# Changes to an antibody Fv against a DUF5659 domain-containing protein

Target, a DUF5659 domain-containing protein from the Patescibacteria group: MIKAEQTKLYETTDLALISVILLFSPDSLEVVNRENSHRVVFGFKKSDKLDKLVNRFWSRKLKIEPRAFFDGIKTAKARIYSEN

Starting Fv, numbered sequentially along each chain: VH: EVQLVQSGAEVKKPGESLKISCKGSGYTITDYDIGWVRQMPGKGLEWMGDIDPGNSYAYYSEKFKVQVTISADKSISTAYLQWSSLKASDTAMYYCAREGYGYTPYYDYWGQGTLVTVSS VL: DIVMTQTPLSLSVTPGQPASISCRSSQSHNAYIKYLSLHWYLQKPGQSPQLLIYEVSKRFEGVPDRFSGSGSGTDFTLKISRVEAEDVGVYYCMQIQLIQDTFGQGTKVEIK

Folding the sequences together gives this model.
């Protein structure tokens, strides 16, 4: 089962979640799909660590330092609007 | 008063199953994750995994992912650590700990430990 | 993954003298590393670990003021201004990279 988790992507377009994942797990980013210029899709390599982060985000149990989160937003926006 | 009370010491043989427990009191169980930490004889602390008791979602260190099962029963404020087939190398002290909410998580309260001895 | 390295691994102290324990986290490709906090635990002989210092320098409830923590980035220090007999045990630092706990290998503090 380890191999199956490592080959699958968690996809999202949610800026807040993307910002958090890029802050905590930047190396998990595998794909940025810009085929629809109005809806950029980020694909992250699945892992138990990512699953825990995503679960805490959606269950509102994730606490993050406010300046860190703002930096995460800047990083996510730079990725969204980056050429090539 | 926040307390985590673990089940008693176990003496087992290789191949046997085991389920040990950690009962929390003095707080709302579903507001905090519970982590499991192993300490082998004479060694340091090793994180095994956590569980969110509110939705029973368990997360494992890669080392322990296929070796143990972590579960919870929120109706009785209890988390569990379980082996289907014990090995002699599972001989260790096992702690549960409550994961406090902060900007970076930390364990604020710990159980007293459960000594598991596995010998042929 | 973060690797936490403590120095020294063992420390013998004359009662009433100061002690200092260092904890260094490995560098990683984690953008959050500059916001990571470090925590300190004490495991007294025959007891479970207990929280001592959280968020680098904050003393947990009931912890005497002779314990202090400092540091930032990758380098952190726990100081005991005057070691007492009750302070013997193993001290662990802990830091989280991906909301997964990582402990240092421990520092055993003994009285001479």
């Amino acid at each position: 089962m380890i191999k199956a988790e490592q080959t699958k992507l968690y996809e999202t377009t949610d800026l807040a979640l993307i910002s958090v994942i890029l802050l905590f797990s930047p190396d998990s980013l595998e794909v940025v799909n810009r085929e629809n210029s109005h809806r950029v899709v980020f694909g992250f390599k699945k892992s138990d660590k990512l699953d825990k982060l995503v679960n805490r985000f959606w269950s509102r149990k994730l606490k993050i330092e406010p300046r860190a989160f703002f930096d995460g937003i800047k990083t996510a926006k730079a990725r969204i609007y980056s050429e090539n | 008063e926040v307390q985590l009370v673990q089940s008693g010491a176990e003496v087992k043989k290789p191949g046997e199953s085991l389920k040990i427990s950690c009962k929390g009191s003095g707080y709302t169980i579903t507001d905090y994750d519970i982590g499991w930490v192993r300490q082998m004889p004479g060694k340091g602390l090793e994180w095994m995994g956590d569980i969110d008791p509110g939705n029973s979602y368990a997360y494992y260190s890669e080392k322990f992912k296929v070796q143990v099962t972590i579960s919870a029963d929120k109706s009785i404020s209890t988390a569990y650590l379980q082996w289907s087939s014990l090995k002699a190398s599972d001989t260790a002290m096992y702690y549960c700990a409550r994961e406090g909410y902060g900007y970076t998580p930390y364990y604020d309260y710990w159980g007293q430990g459960t000594l598991v001895t596995v010998s042929s | 993954d973060i690797v936490m390295t403590q120095t020294p691994l063992s420390l013998s102290v004359t009662p009433g003298q100061p002690a200092s324990i260092s904890c260094r986290s490995s560098q990683s490709h984690n953008a959050y590393i500059k916001y990571l906090s470090l925590h300190w635990y004490l495991q007294k002989p025959g007891q479970s670990p207990q929280l001592l210092i959280y968020e680098v320098s904050k003393r947990f409830e009931g912890v005497p003021d002779r314990f202090s923590g400092s540091g930032s980035g990758t380098d952190f220090t726990l100081k005991i201004s005057r070691v007492e007999a009750e302070d013997v045990g193993v001290y662990y630092c802990m830091q989280i990279q991906l909301i997964q706990d990582t402990f240092g290998q421990g520092t055993k503090v003994e009285i001479k």

All structures and binding outcomes here are computed predictions, not measurements.

## 1. VH Y59R + VL I99M

VH Tyr59 in CDR-H2 becomes a positively charged arginine, and VL Ile99 in CDR-L3 a flexible methionine. The starting design has no reliable placement on the target, so the old contacts are unknown. The thing to know about this pair is that it weakens the predicted interaction. The variant cannot be placed either, leaving no structural explanation, and both changes are dropped.

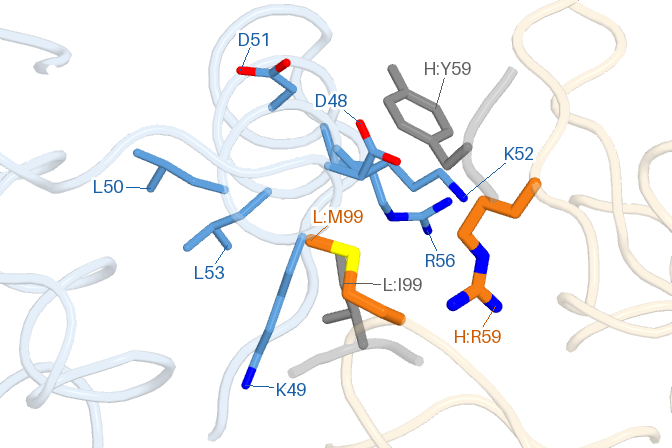
VL I99M and VH Y59R, old side chains in gray and new in orange, with target residues including Asp51, Lys52 and Arg56 in blue. These views use one predicted model apiece and draw its polar contacts as dashes; the text follows the consensus of the predictions, so the two can differ.

## 2. VH Y103R + VL Y32W

Two tyrosines with unknown contacts change: VH Tyr103 in CDR-H3 to arginine, and VL Tyr32 in CDR-L1 to the bulkier tryptophan. Compared with the starting design, the pair produces looser predicted binding. The placement remains uncertain, and neither change can be blamed individually. Neither is kept.

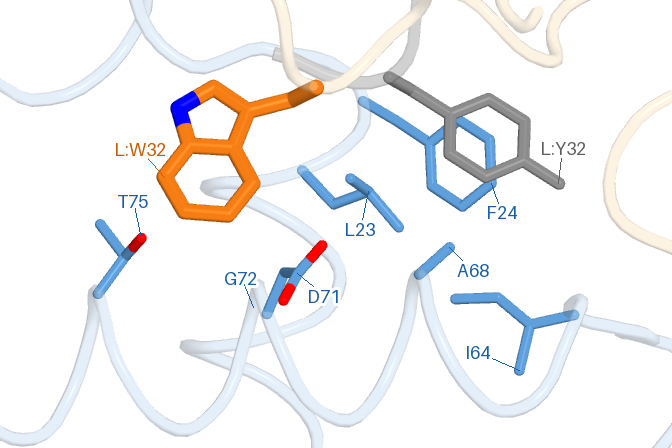
VL Y32W with target residues including Leu23, Phe24, Ile64 and Ala68.

## 3. VH Y59G + VL I99Y

VH Tyr59 loses its side chain while VL Ile99 becomes aromatic, both still without assigned partners. The combination appears detrimental to modelled binding. No dependable pose emerges to show why, and the starting design stands.

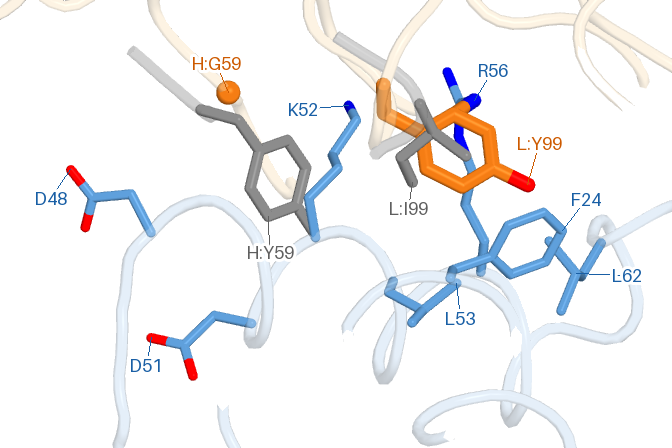
VL I99Y and VH Y59G with target residues including Phe24, Asp51, Lys52 and Arg56.

## 4. VH D33W + VH Y59W

Tryptophans replace VH Asp33 in CDR-H1 and VH Tyr59, whose contacts are undefined. The main point is that the predicted interaction weakens. Added bulk or the lost negative charge could be responsible, but there is no trustworthy pose to check this against. The variant is discarded.

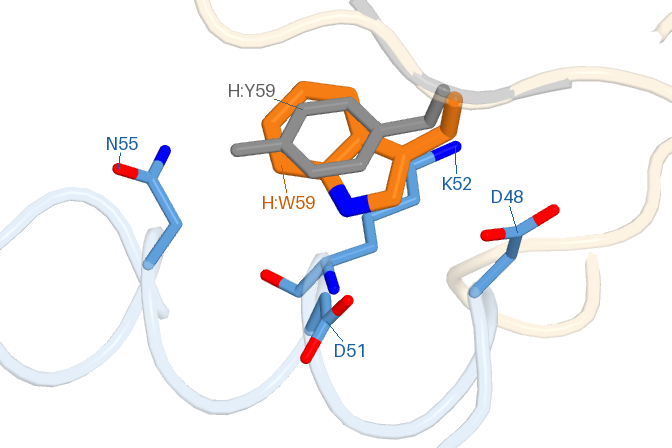
VH Y59W with target Asp48, Asp51, Lys52 and Asn55.

## 5. VL Y35W

VL Tyr35 in CDR-L1, with no known partner, becomes tryptophan. Set against the starting design, this produces roughly equivalent predicted binding. The Fv can now be placed, with VL Trp35 resting on target Glu65 and Ala68. That contact seems to add little, and the change is not retained.

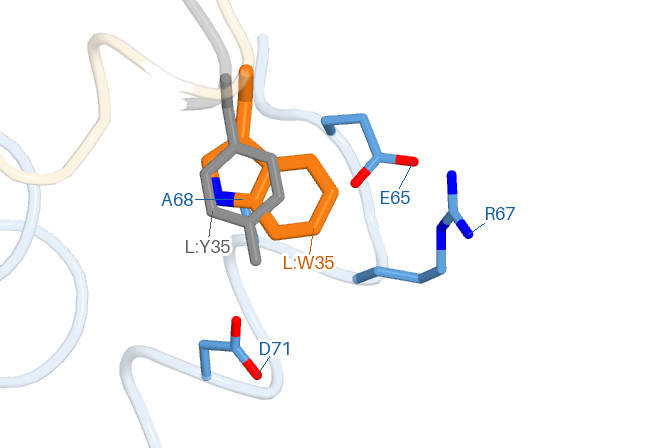
VL Y35W with target Glu65, Arg67, Ala68 and Asp71.

## 6. VL K34A + VL I99F

VL Lys34 in CDR-L1 shrinks to alanine and VL Ile99 becomes phenylalanine. Neither old residue has defined contacts. The pair appears beneficial to predicted binding and gives the best design so far.

VL Phe99 lies against target Lys52, while VL Ala34 makes no persistent contact. A flat ring can cover the hydrocarbon stem of a lysine, and removing a positive charge may suit this lysine-rich site. Either change could account for the gain.

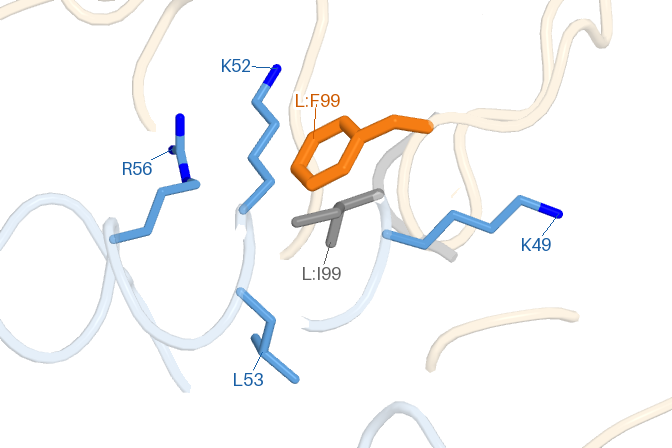
VL I99F, with the old binder laid onto the new pose, beside target Lys49, Lys52, Leu53 and Arg56.

## 7. VH Y59D + VL Y32I

VH Tyr59 packs against target Asp51, Lys52 and Asn55, hydrogen bonding to the last, and VL Tyr32 covers target Leu23 and Phe24. What matters about replacing them with aspartate and isoleucine is that the predicted interaction weakens. The reliable pose disappears too. Losing two aromatic contacts is a plausible cause, and VH Asp59 may also repel target Asp51. Both tyrosines stay.

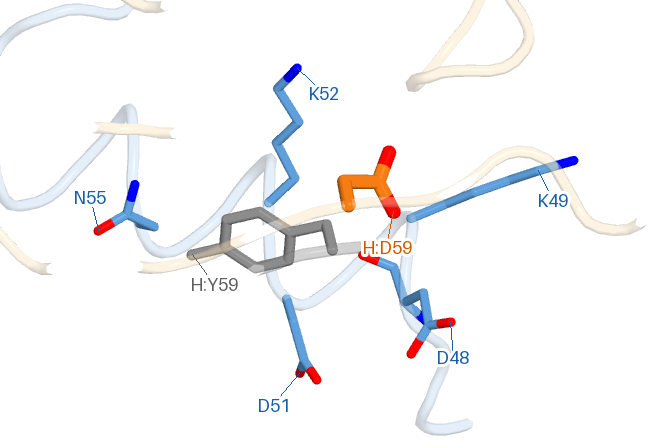
VH Y59D with target residues including Asp51, Lys52 and Asn55.

## 8. VH T30W + VH Y101E

VH Thr30 in CDR-H1 makes a backbone hydrogen bond to target Lys61, which VH Tyr101 in CDR-H3 also leans on. Compared with the best design so far, these changes produce about the same predicted binding and are not kept.

VH Trp30 preserves the backbone bond, VH Glu101 forms a salt bridge with target Lys63, and VH Glu62 no longer sits near the similarly charged target Asp48. The new bridge may only offset the lost packing and the cost of stripping water from the charges.

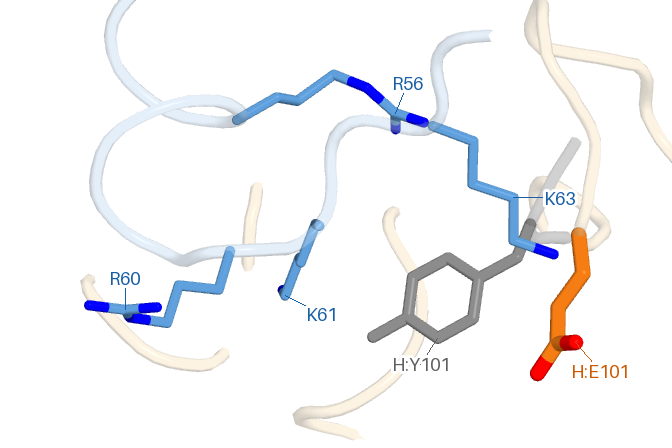
VH Y101E with target Arg56, Arg60, Lys61 and Lys63.

## 9. VH Y101L + VL I96D

VH Tyr101, against target Lys61, becomes leucine, and VL Ile96 in CDR-L3, with no stable target contact, becomes aspartate. This appears favorable for computed binding, and both changes carry forward.

VH Leu101 still packs against target Lys61, so that contact needs no ring, and VH Tyr57 gains packing with target Asn55. VL Asp96 has no steady partner, though its charge may complement the basic site from a distance. The contributions cannot be separated.

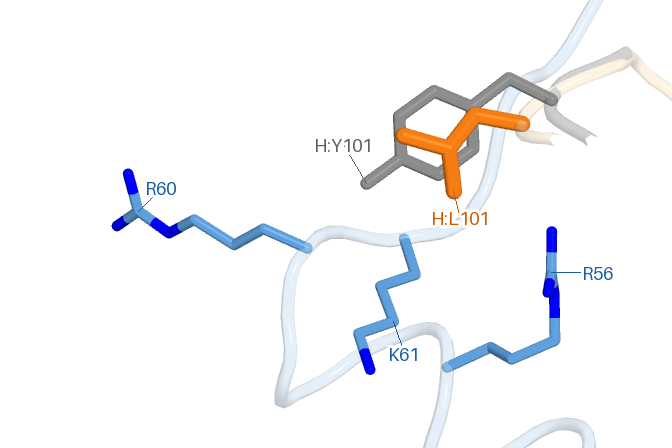
VH Y101L with target Arg56, Arg60 and Lys61.

## 10. VH Y57K

VH Tyr57 in CDR-H2 rests on target Asp51 and Asn55. The thing to know about lysine here is that it strengthens the predicted interaction, so it is kept.

VH Lys57 only grazes those residues, but VH Tyr59 gains a hydrogen bond to target Asp51, and VL Phe99 a backbone hydrogen bond to target Lys52. The benefit probably comes from a positive charge near target Asp51 and better seating of other binder residues.

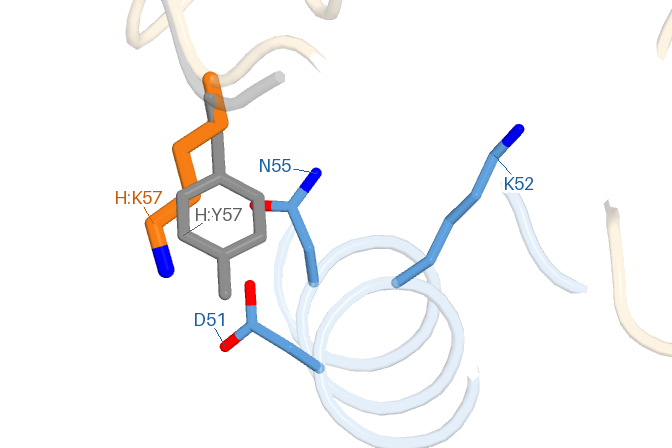
VH Y57K with target Asp51, Lys52 and Asn55.

## 11. VH G100A + VH P105I + VL D101L

In CDR-H3, VH Gly100 has no lasting target contact and VH Pro105 just brushes target Arg56. VL Asp101 in CDR-L3 also lacks a steady partner. Relative to the best design so far, the three changes produce tighter predicted binding, and all are adopted.

VH Ile105 lightly touches target Lys52 and Arg56, while the other two remain unengaged. VH Leu101 loses its packing with target Lys61, and VL Phe99 loses its backbone bond to target Lys52 and its contact with target Leu62. The contacts do not explain the gain, which may reflect altered loop shape.

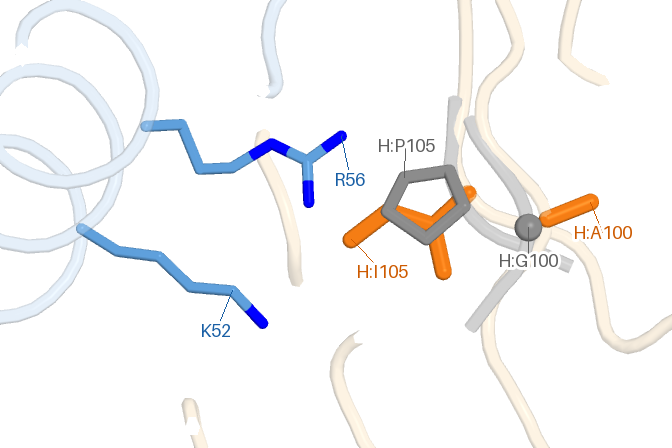
VH P105I and VH G100A with target Lys52 and Arg56.

## 12. VH Y103F + VL Y32G

VH Tyr103 lies along target Lys63, Ile64 and Glu65. VL Tyr32 covers target Leu23, Phe24 and Ala68 and hydrogen bonds to the backbone of target Glu65. The two changes appear severely detrimental to predicted binding and are rejected.

VH Phe103 keeps target Ile64 and Glu65, but VL Gly32 scarcely reaches target Leu23. VL Phe99 replaces VL Leu98 on target Phe24, and new contacts, including a salt bridge from VH Glu99 to target Lys52, do not compensate. Losing the VL Tyr32 side chain is the likelier cause, although it is not tested alone.

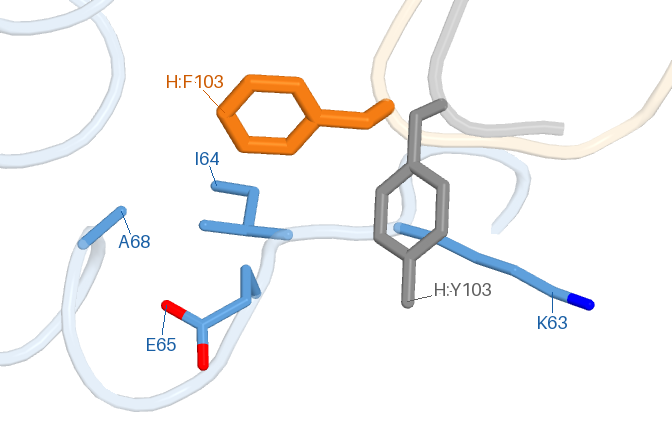
VH Y103F with target Lys63, Ile64, Glu65 and Ala68.

## 13. VL Q97L

VL Gln97 in CDR-L3 has no consistent contact with the target. The key point about leucine here is that it greatly weakens the predicted interaction, so glutamine stays.

VL Leu97 is no more engaged, but VL Tyr32 and VL Leu98 both lose target Phe24, which VL Phe99 now touches. VL Tyr32 also loses its bond to the backbone of target Glu65. The glutamine may help hold these light-chain loops in position.

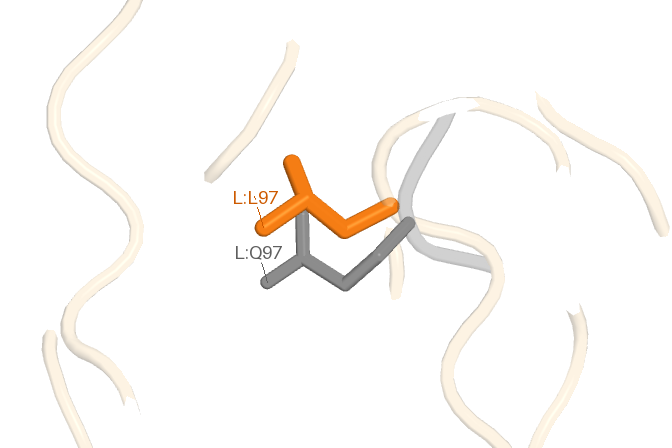
VL Q97L, with no target residue close enough to be drawn.

## 14. VL L98R

VL Leu98 in CDR-L3 sits against target Phe24 and Lys49. Compared with the best design so far, arginine here produces far looser predicted binding and is dropped.

VL Arg98 puts a positive charge beside target Lys49, probably trading hydrophobic packing for repulsion. Target Asp51 also loses a salt bridge from VH Lys57 and a hydrogen bond from VH Tyr59. A new backbone bond from VH Leu101 to target Lys63 does not make up the difference.

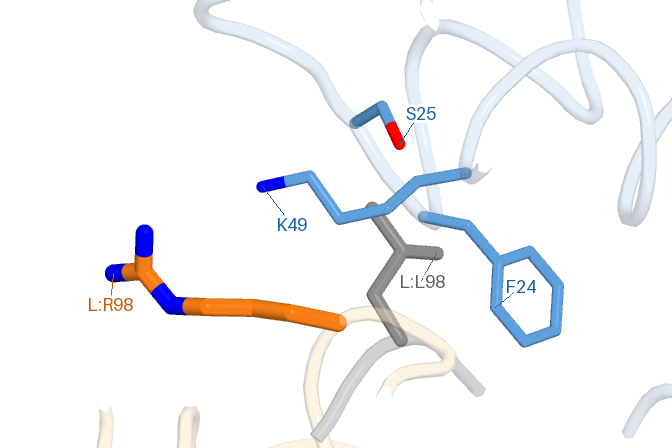
VL L98R with target Phe24, Ser25 and Lys49.

## 15. VL N30G + VL L98V

VL Asn30 in CDR-L1 touches target Phe24 and hydrogen bonds to its backbone, while VL Leu98 spans target Phe24 and Lys49. Shortening both appears inconsequential for modelled binding, and neither change is kept.

VL Gly30 has no steady contact, VL Val98 only skims target Phe24, Ser25 and Lys49, and VH Leu101 regains target Lys61. That recovered packing may offset the losses, and valine, unlike arginine, brings no repelling charge.

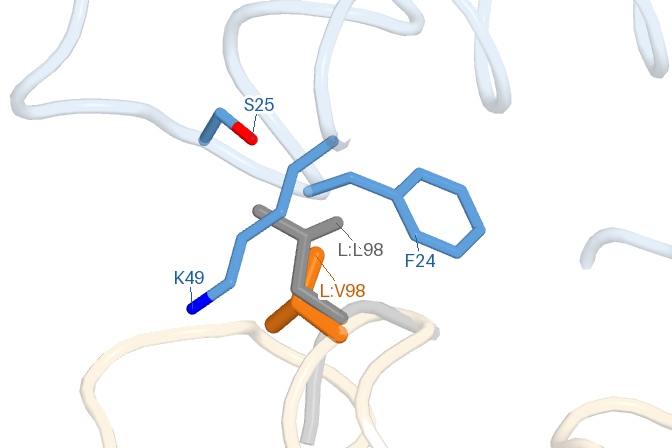
VL L98V with target Phe24, Ser25 and Lys49.

## 16. VL N30T + VL Y35E

VL Asn30, bonded to target Phe24, becomes threonine, and VL Tyr35, with no stable contact, becomes glutamate. The thing to note is that the predicted interaction strengthens, and both changes are kept.

Neither new residue contacts the target steadily, so direct contacts do not explain the result. Added negative charge near a basic surface, or a shift in CDR-L1, could contribute.

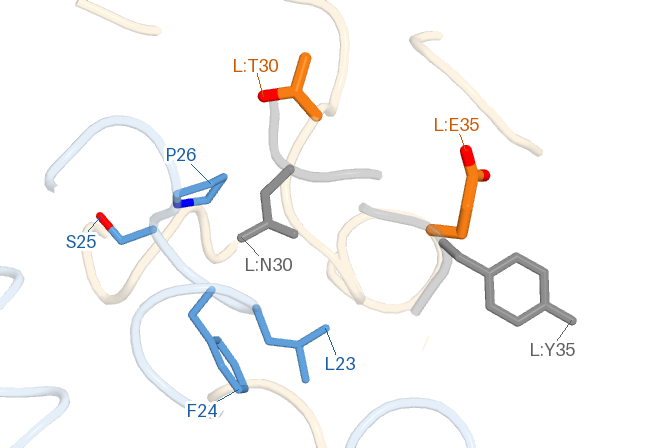
VL N30T and VL Y35E with target Leu23, Phe24, Ser25 and Pro26.

## The final design and what the target favors

Variant 16 is the best overall: VH: EVQLVQSGAEVKKPGESLKISCKGSGYTITDYDIGWVRQMPGKGLEWMGDIDPGNSKAYYSEKFKVQVTISADKSISTAYLQWSSLKASDTAMYYCAREALGYTIYYDYWGQGTLVTVSS VL: DIVMTQTPLSLSVTPGQPASISCRSSQSHTAYIAELSLHWYLQKPGQSPQLLIYEVSKRFEGVPDRFSGSGSGTDFTLKISRVEAEDVGVYYCMQDQLFQLTFGQGTKVEIK

It carries VH Y57K + G100A + Y101L + P105I and VL N30T + K34A + Y35E + I96D + I99F + D101L. Its predicted binding is far better than the starting design's, with moderate confidence in the modelled interface.

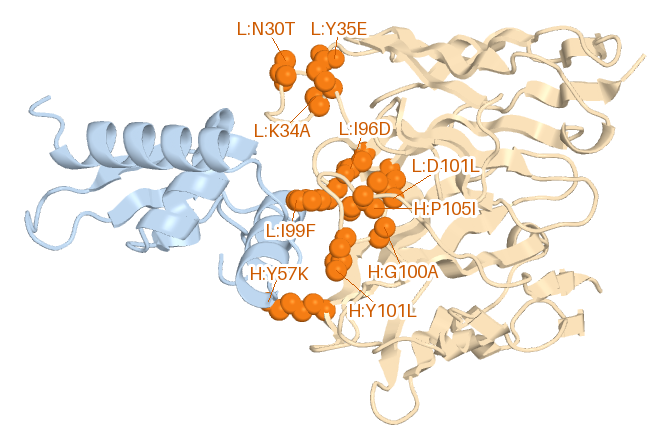
The final complex, with the target in pale blue, the binder in pale orange and side chains that differ from the start as orange spheres.

The predictions favor aromatic and nonpolar side chains over the target's hydrophobic residues and lysine stems. VL Tyr32 covers target Leu23, Phe24, Ile64 and Ala68 while bonding to the backbone of target Glu65. VL Leu98 meets target Phe24 and Lys49, and VL Phe99 meets target Lys52, Leu53 and Arg56. VH Tyr59 lies on target Asp51 and Lys52, VH Tyr103 along target Lys63 to Glu65, and VH Ile105 on target Arg56.

Around that packing, the modelled interface pairs opposite charges: VH Asp33 and Asp52 with target Lys61, VH Asp50 with target Lys52, VH Glu99 with target Arg56, and VH Lys65 with target Asp48.

The predictions argue against a positive charge at VL position 98 and against leucine in place of VL Gln97, which seems to support the interface indirectly. They also favor keeping VH Tyr59, VH Tyr103 and VL Tyr32: every variant replacing one of them fares worse, though always alongside another change.